# Nanobody variants against a STAS domain-containing protein

The target is a STAS domain-containing protein from Candidatus Liptonbacteria.

Target sequence: MEQTTTSELVIQKDEIDGVEVFSAFGDLIISTAKGLLGKAEESILEEKSKIVFNLTLIDFMDKFGIGIVVKTCQEIKKENGKFAIILNPVLSELFKKCRLDDYVKIFVCGEGDDLAEKEKEAVNWVRS

Starting nanobody, numbered sequentially along the chain: QVQLVETGGGLVQAGGSLRLSCVASGGLSSIQFVGWFRQAPGKERDFVAGITIGDGLTYYQDSVKGRFTISRDNAKNTVYLQMNSLKPEDTAVYYCKAADYWDSESYRAIVVWGRGTLVTVSS

Folding the sequences together gives this model.
Amino acid sequence: MEQTTTSELVIQKDEIDGVEVFSAFGDLIISTAKGLLGKAEESILEEKSKIVFNLTLIDFMDKFGIGIVVKTCQEIKKENGKFAIILNPVLSELFKKCRLDDYVKIFVCGEGDDLAEKEKEAVNWVRS
Amino acid sequence: QVQLVETGGGLVQAGGSLRLSCVASGGLSSIQFVGWFRQAPGKERDFVAGITIGDGLTYYQDSVKGRFTISRDNAKNTVYLQMNSLKPEDTAVYYCKAADYWDSESYRAIVVWGRGTLVTVSS
């Protein structure tokens, strides 16, 4: 078996209290990131513009991945929707260094935190 | 340093059941998520099911919902995949995967894969 990991990104959609929640697993990079944006765009076309990305379970995010998150935020704001993401502390610091923490609503799920609780917090914020 | 070992694969007739185990040497306490993946001959590796270690949230590929159940036993550092109502298209090598820790300099998880266990479902 080859040593290289696949570059696939697995995206699962759930609906929680009328909010589309997308959970991603794998690498959010140039070859995979447009798939995640595409899922959000499908929801927008169905007039579901209250969206959460759960990115706590990805393995890596490069600059193109960050760009796709920003693009998704822009598209949702254009539709008068609301968008939030859930990040681990390492990725949260990356967004802060990129000065994106004021533009994209971020919930941080660190070691010891309950991911289900963070999802609930993000869903509630997006619904308000 | 975490290592993952899968067991429980084998030959089973369609309609049968198997339980796979993924044992994490070094423990599960620092791991947030464990996923099961499978690779059929000539295909890409595909997600099957996953579970968060802390709060037990589960995720399933649509084709296995209702037939497969993922669970964890944190005391035994083990994640299980119960596979019921098996079909020939479930034939694959099954792998478990976990992120060991996050490297704050590269902004990357250090990922560990098991060696895999073969599941063959005969018609």

All structures and outcomes here are computed predictions, not measurements.

## Y59L + W102Y

Binder Tyr59, in CDR2, rests against the target's Gln12, Ser23, Phe25 and Leu57. Binder Trp102, in CDR3, covers target Ile58, Asp59, Asn88, Val90 and Leu91. For the Y59L + W102Y variant, predicted affinity declines sharply. No reliable bound arrangement emerges. Shrinking both aromatics may remove too much buried surface, though their effects cannot be separated. The starting design remains the current lead.

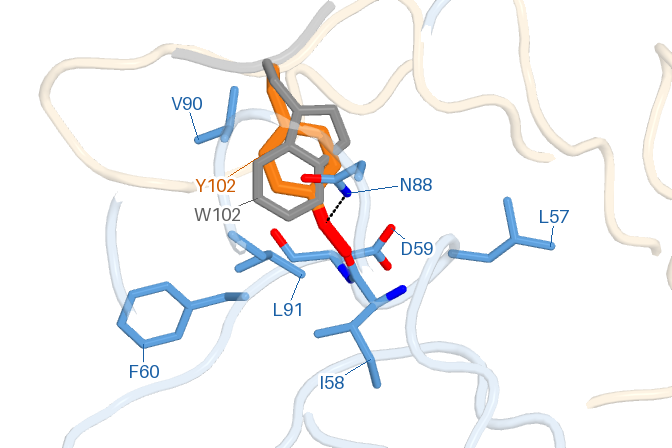
W102Y beside target Ile58, Asp59, Val90 and Leu91, with the old side chain gray, the new one orange and target residues blue. Only one of the repeated predictions is pictured each time, with dashes for its possible hydrogen bonds; the text goes by what most predictions agree on, which may be fewer bonds.

## A99Q

Binder Ala99, in CDR3, only grazes target Asp59. Bearing A99Q, the binder is predicted to bind more strongly. Gln99 hydrogen-bonds to target Asp59 and the backbone of Ile58, while binder Thr52 loses contact with target Leu57. The longer amide probably satisfies polar loop groups that a methyl cannot. A99Q is carried forward.

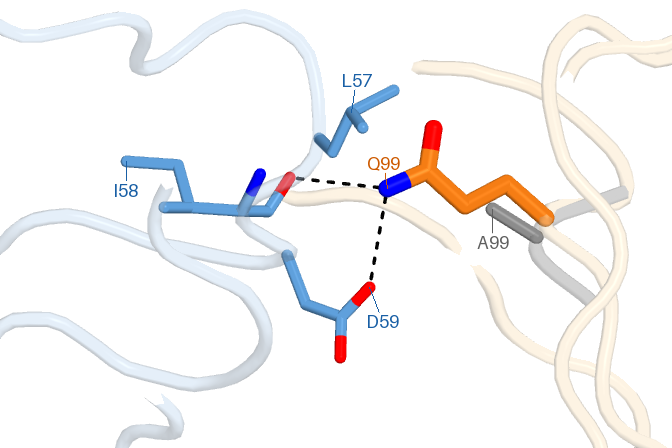
A99Q with target Leu57, Ile58 and Asp59.

## L57R

Binder Leu57, in CDR2, lies against the target's helical Leu115 and Ala116. As a variant of the current lead, L57R is predicted to be about equally effective. Arg57 forms a salt bridge with target Glu119, but the leucine's packing disappears, and binder Asp55 loses its contact with target Asp114 and its hydrogen bond to the Leu115 backbone. Gains and losses seem to cancel, and the mutation is not kept.

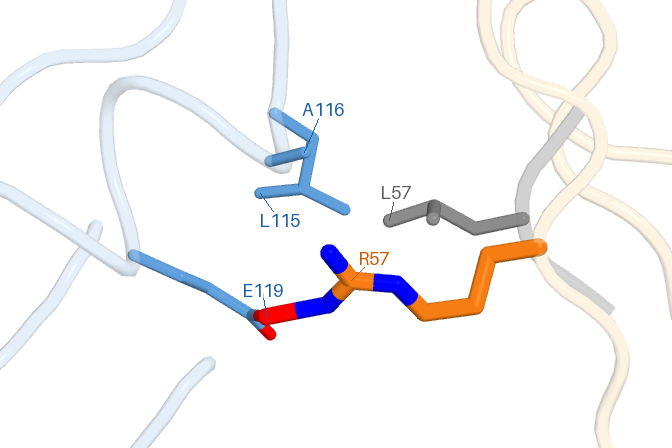
L57R with target Leu115, Ala116 and Glu119.

## L57F

Phenylalanine replaces the same binder leucine beside target Leu115 and Ala116. For this variant, modelled affinity declines. Phe57 touches both residues plus Glu119. Binder Gln99 gains a hydrogen bond to the target's Leu57 backbone, while binder Asp55 loses one to the Ala116 backbone. A rigid, uncharged ring may fit poorly beside this acidic helix. The current lead stands.

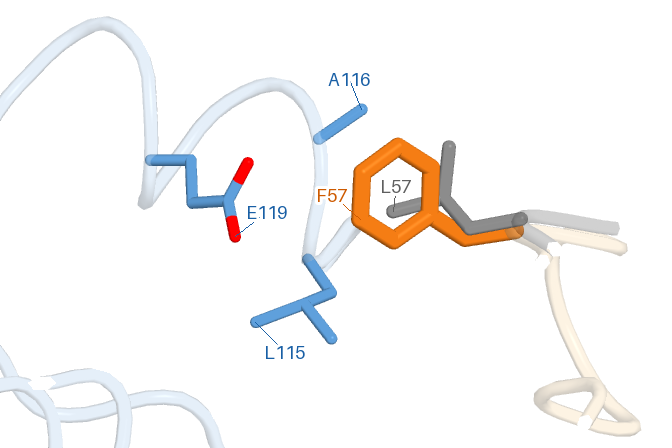
L57F with target Leu115, Ala116 and Glu119.

## F33N

Binder Phe33, in CDR1, contacts target Phe25 and Leu57. With the F33N substitution, the binder is expected to bind less strongly. Asn33 still reaches Leu57 but not Phe25. A small amide is probably a poor cover for this hydrophobic patch, and Phe33 is retained.

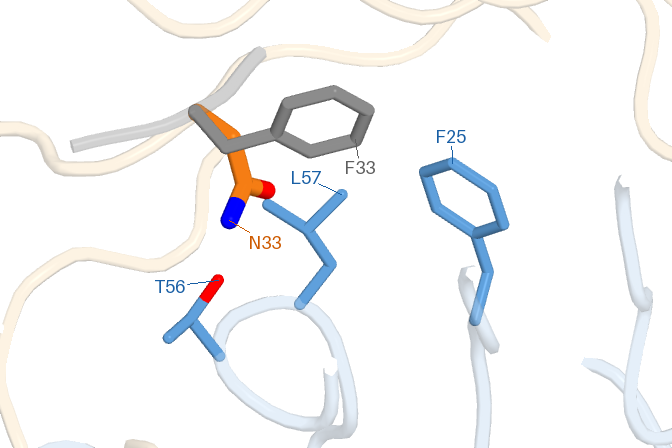
F33N with target Phe25, Thr56 and Leu57.

## Q32N

In the current lead, binder Gln32 of CDR1 just brushes target Thr56 and Cys109. Q32N is predicted to be a stronger binder. Asn32 hydrogen-bonds to the target's Thr56 backbone. Binder Thr52 regains contact with target Leu57, and binder Gln99 bonds to that residue's backbone. The shorter side chain likely holds its amide at a better distance from the loop. Q32N joins A99Q in the current lead.

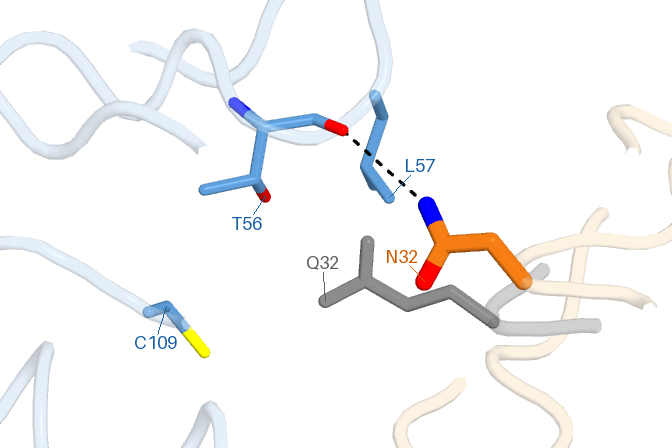
Q32N with target Thr56, Leu57 and Cys109.

## Y59K

Binder Tyr59 spans the target's strand residues Gln12, Ser23 and Phe25, along with loop residue Leu57. For the Y59K variant, computed affinity declines. Lys59 forms salt bridges with target Asp14 and Glu119, hydrogen-bonds to Ser23 and still touches Phe25. However, it leaves target Leu57, as does binder Thr52, and binder Asn32 loses its bond to target Thr56. The new charge pairs apparently cannot make up for a looser hold on the loop. Tyr59 stays.

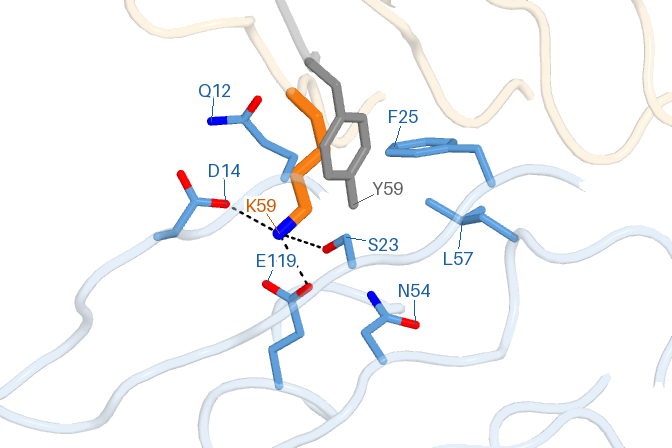
Y59K with target Asp14, Ser23, Phe25, Leu57 and Glu119.

## L57R + I110D

Binder Leu57 sits against target Leu115 and Ala116, while binder Ile110, in CDR3, has no persistent target contact. Bearing both substitutions, the binder is predicted to bind more strongly. Arg57 forms salt bridges with target Asp14 and Glu119 while touching Leu115, and Asp110 makes no lasting contact. Binder Tyr59 gains a hydrogen bond to target Asn54, and binder Phe47 and Gln99 settle against target Phe25 and Leu57, respectively.

Arginine plausibly suits this acidic pocket, but L57R alone made little difference before Q32N was present, so neither mutation can be given the credit. Both enter the current lead.

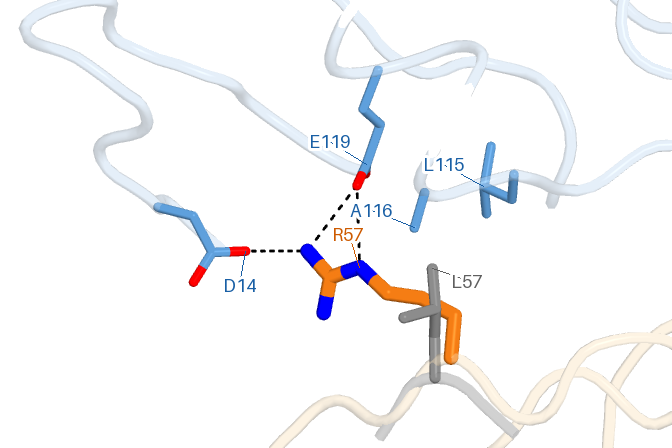
L57R with target Asp14, Leu115, Ala116 and Glu119.

## R57K + R108F

Binder Arg57 bridges target Asp14 and Glu119 and touches Leu115. Binder Arg108, in CDR3, leans on target Phe60. Relative to the current lead, R57K + R108F is a weaker binder in the prediction. Lys57 keeps only Glu119. Phe108 still meets Phe60, but binder Ala109 no longer packs against target Asp59. Lysine may span the acidic pair less well than arginine's broad guanidinium, although either mutation could be responsible. Neither is kept.

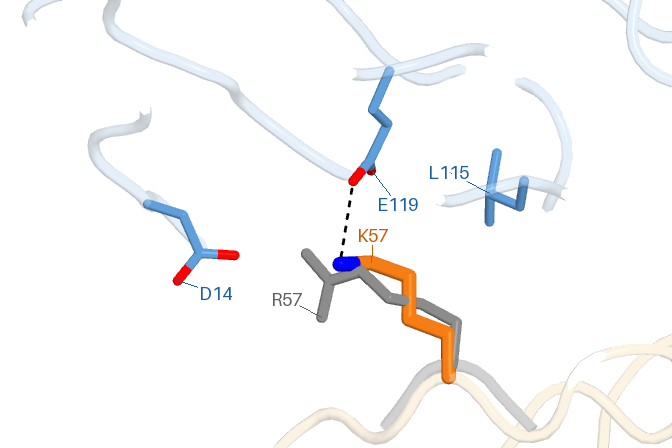
R57K with target Asp14, Leu115 and Glu119.

## Y101L

Binder Tyr101, in CDR3, rests on target loop residue Glu111. For the Y101L variant, predicted affinity declines. Leu101 finds no stable partner, and the contacts of binder Phe47 with target Phe25 and binder Gln99 with target Leu57 lapse. Tyrosine's reach and polar tip may suit this acidic edge better than leucine does. The current lead is unchanged.

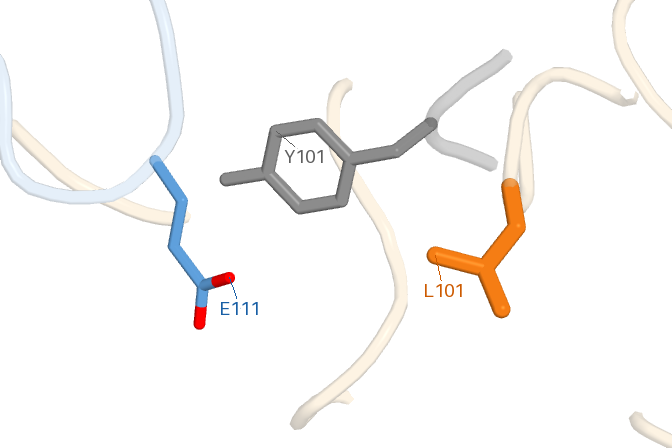
Y101L with target Glu111.

## R57K + Q99R

Binder Arg57 engages target Asp14, Glu119 and Leu115. Binder Gln99 packs against target Leu57 and hydrogen-bonds to Asp59 and the Leu57 and Ile58 backbones. Carrying R57K + Q99R, the binder is expected to bind far less strongly. Lys57 again keeps only Glu119. Arg99 forms a salt bridge with target Asp59 and bonds to the Thr56 and Ile58 backbones, while binder Asn32 loses its Thr56 bond and binder Tyr59 its bond to target Asn54. The larger arginine may disturb the polar network, but its effect is not isolated. Both mutations are dropped.

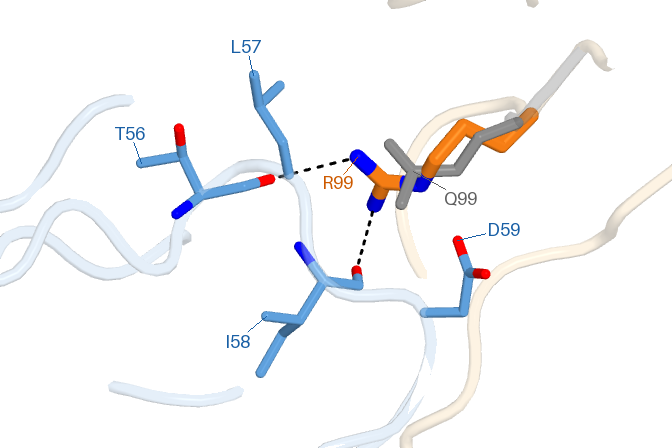
Q99R with target Thr56, Leu57, Ile58 and Asp59.

## N32L + W102H

Binder Asn32 hydrogen-bonds to the target's Thr56 backbone. Binder Trp102 bonds to the target's Ile58 backbone and nestles among Ile58, Asp59, Phe60, Asn88, Val90 and Leu91. As a variant of the current lead, N32L + W102H is a much weaker predicted binder. Neither new residue holds a consistent target contact. Leucine's side chain cannot hydrogen-bond and histidine offers less hydrophobic surface than tryptophan, so either could contribute. The current lead stands.

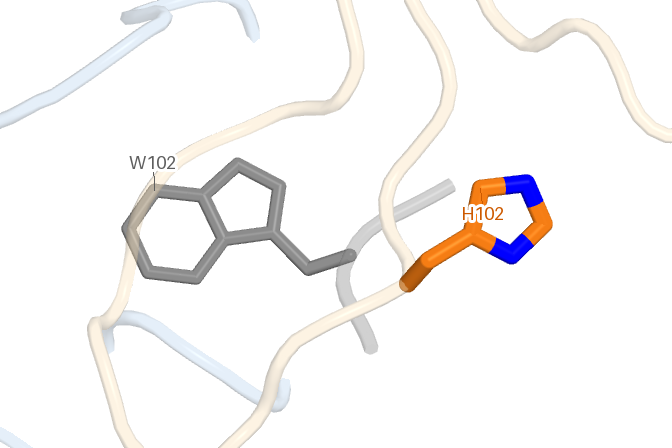
W102H, with the old binder laid onto the new pose and no target residue close enough to draw.

## Y59I

Binder Tyr59 now lies across target Ser23, Phe25 and Leu57 and hydrogen-bonds to Asn54. For the Y59I variant, modelled affinity falls steeply. Ile59 touches only target Gln12 and Phe25. Binder Asn32 loses its bond to target Thr56, and binder Gln99 its packing against target Leu57. Hydrophobicity alone seems insufficient here, as isoleucine lacks tyrosine's length, flat face and hydroxyl. Tyr59 is retained.

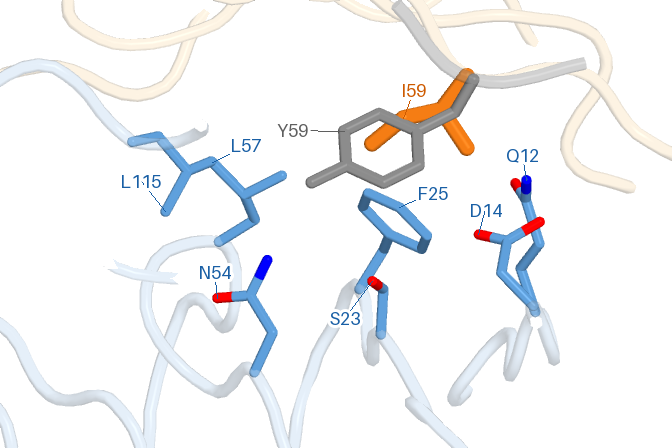
Y59I with target Gln12, Ser23, Phe25, Asn54 and Leu57.

## R57K + K97P

Binder Arg57 pairs with target Asp14 and Glu119, and binder Lys97, at the base of CDR3, pairs with target Asp59. Bearing these substitutions, the binder is predicted to bind far less strongly. The model finds no dependable placement for it. Proline removes a charge and could distort the strand leading into CDR3, though R57K may share the responsibility. Neither is carried forward.

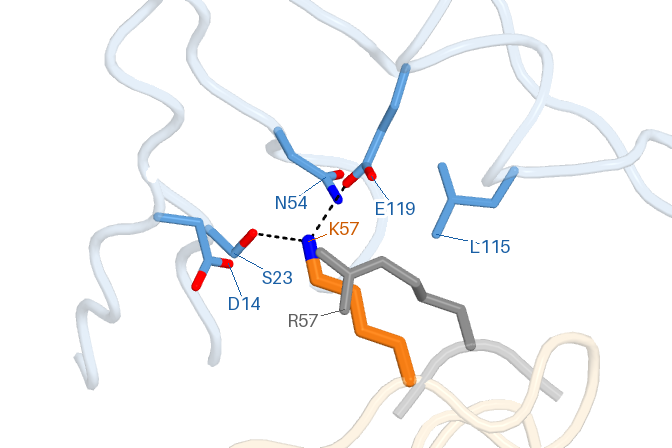
R57K with target Asp14, Leu115 and Glu119.

## Y59R

Arginine replaces binder Tyr59, which contacts target Ser23, Phe25, Asn54 and Leu57. Compared with the current lead, Y59R is computed to be a weaker binder. Arg59 touches target Phe25 and forms a salt bridge with Glu119 but gives up the other contacts, and binder Thr52 leaves target Leu57. As with lysine, a charge pair seems a poor exchange for the ring's fit. The current lead is kept.

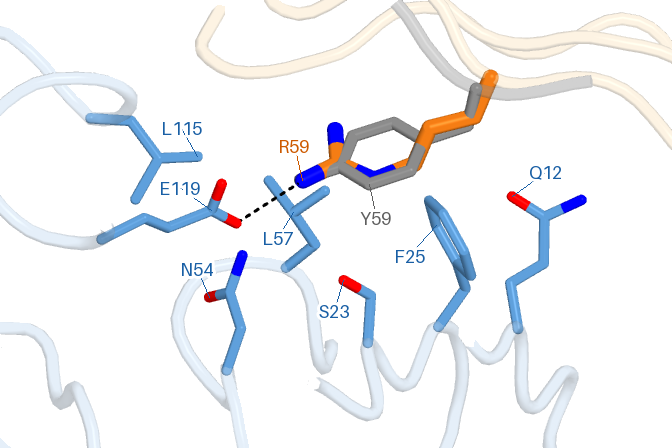
Y59R with target Phe25, Asn54, Leu57 and Glu119.

## F33L

Binder Phe33 sits against target Phe25 and Leu57. For the F33L variant, predicted affinity declines sharply. Leu33 touches the same residues, while binder Gln99 loses its packing against target Leu57 and binder Tyr101 leaves target Glu111. These changes do not readily explain so large a drop. Taken with F33N, the result suggests that the aromatic ring's size and shape matter. Phe33 stays.

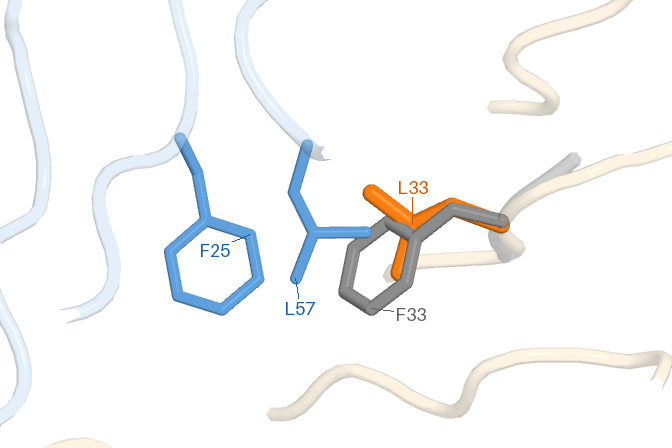
F33L with target Phe25 and Leu57.

## The final design

The best design carries Q32N + L57R + A99Q + I110D. It has a confidently modelled interface and is predicted to bind far more strongly than the starting nanobody.

Final sequence: QVQLVETGGGLVQAGGSLRLSCVASGGLSSINFVGWFRQAPGKERDFVAGITIGDGRTYYQDSVKGRFTISRDNAKNTVYLQMNSLKPEDTAVYYCKAQDYWDSESYRADVVWGRGTLVTVSS

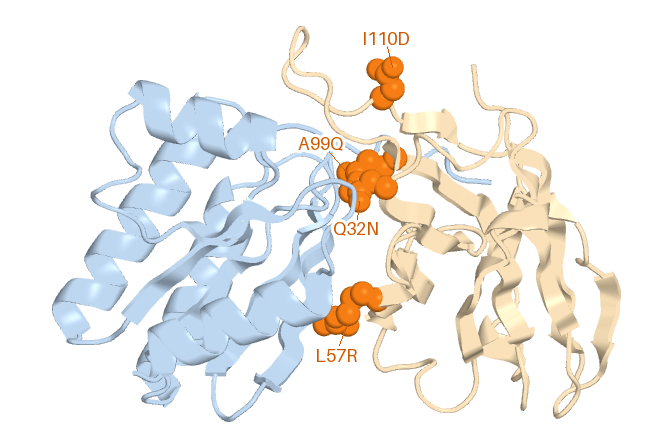
The final complex, with the target pale blue, the binder pale orange and side chains that differ from the start as orange spheres.

## What this target wants from a binder

The predictions favor a close polar fit to the target's Thr56–Phe60 loop. Binder Asn32 and Gln99 supply amides that hydrogen-bond to its backbone, while binder Lys97 and the Ala109 backbone engage target Asp59.

Around that loop, they favor aromatics: binder Phe33 and Tyr59 over target Phe25 and Leu57, and binder Tyr101 against target Glu111. Binder Trp102 fills the space between the loop and the target's Val90–Leu91 helix, though it was only ever replaced alongside another mutation. Binder Arg57 complements target Asp14 and Glu119, but its predicted benefit appears only with Asp110, in a design already carrying Asn32.

The predictions argue against non-aromatic replacements at binder positions 33, 59 and 101, and against phenylalanine at 57. Lysine at 57, and arginine at 99 or proline at 97, are disfavored only in the combinations tried. Extra salt bridges bring no predicted gain where they come at the cost of aromatic packing or hydrogen bonds to the target's loop.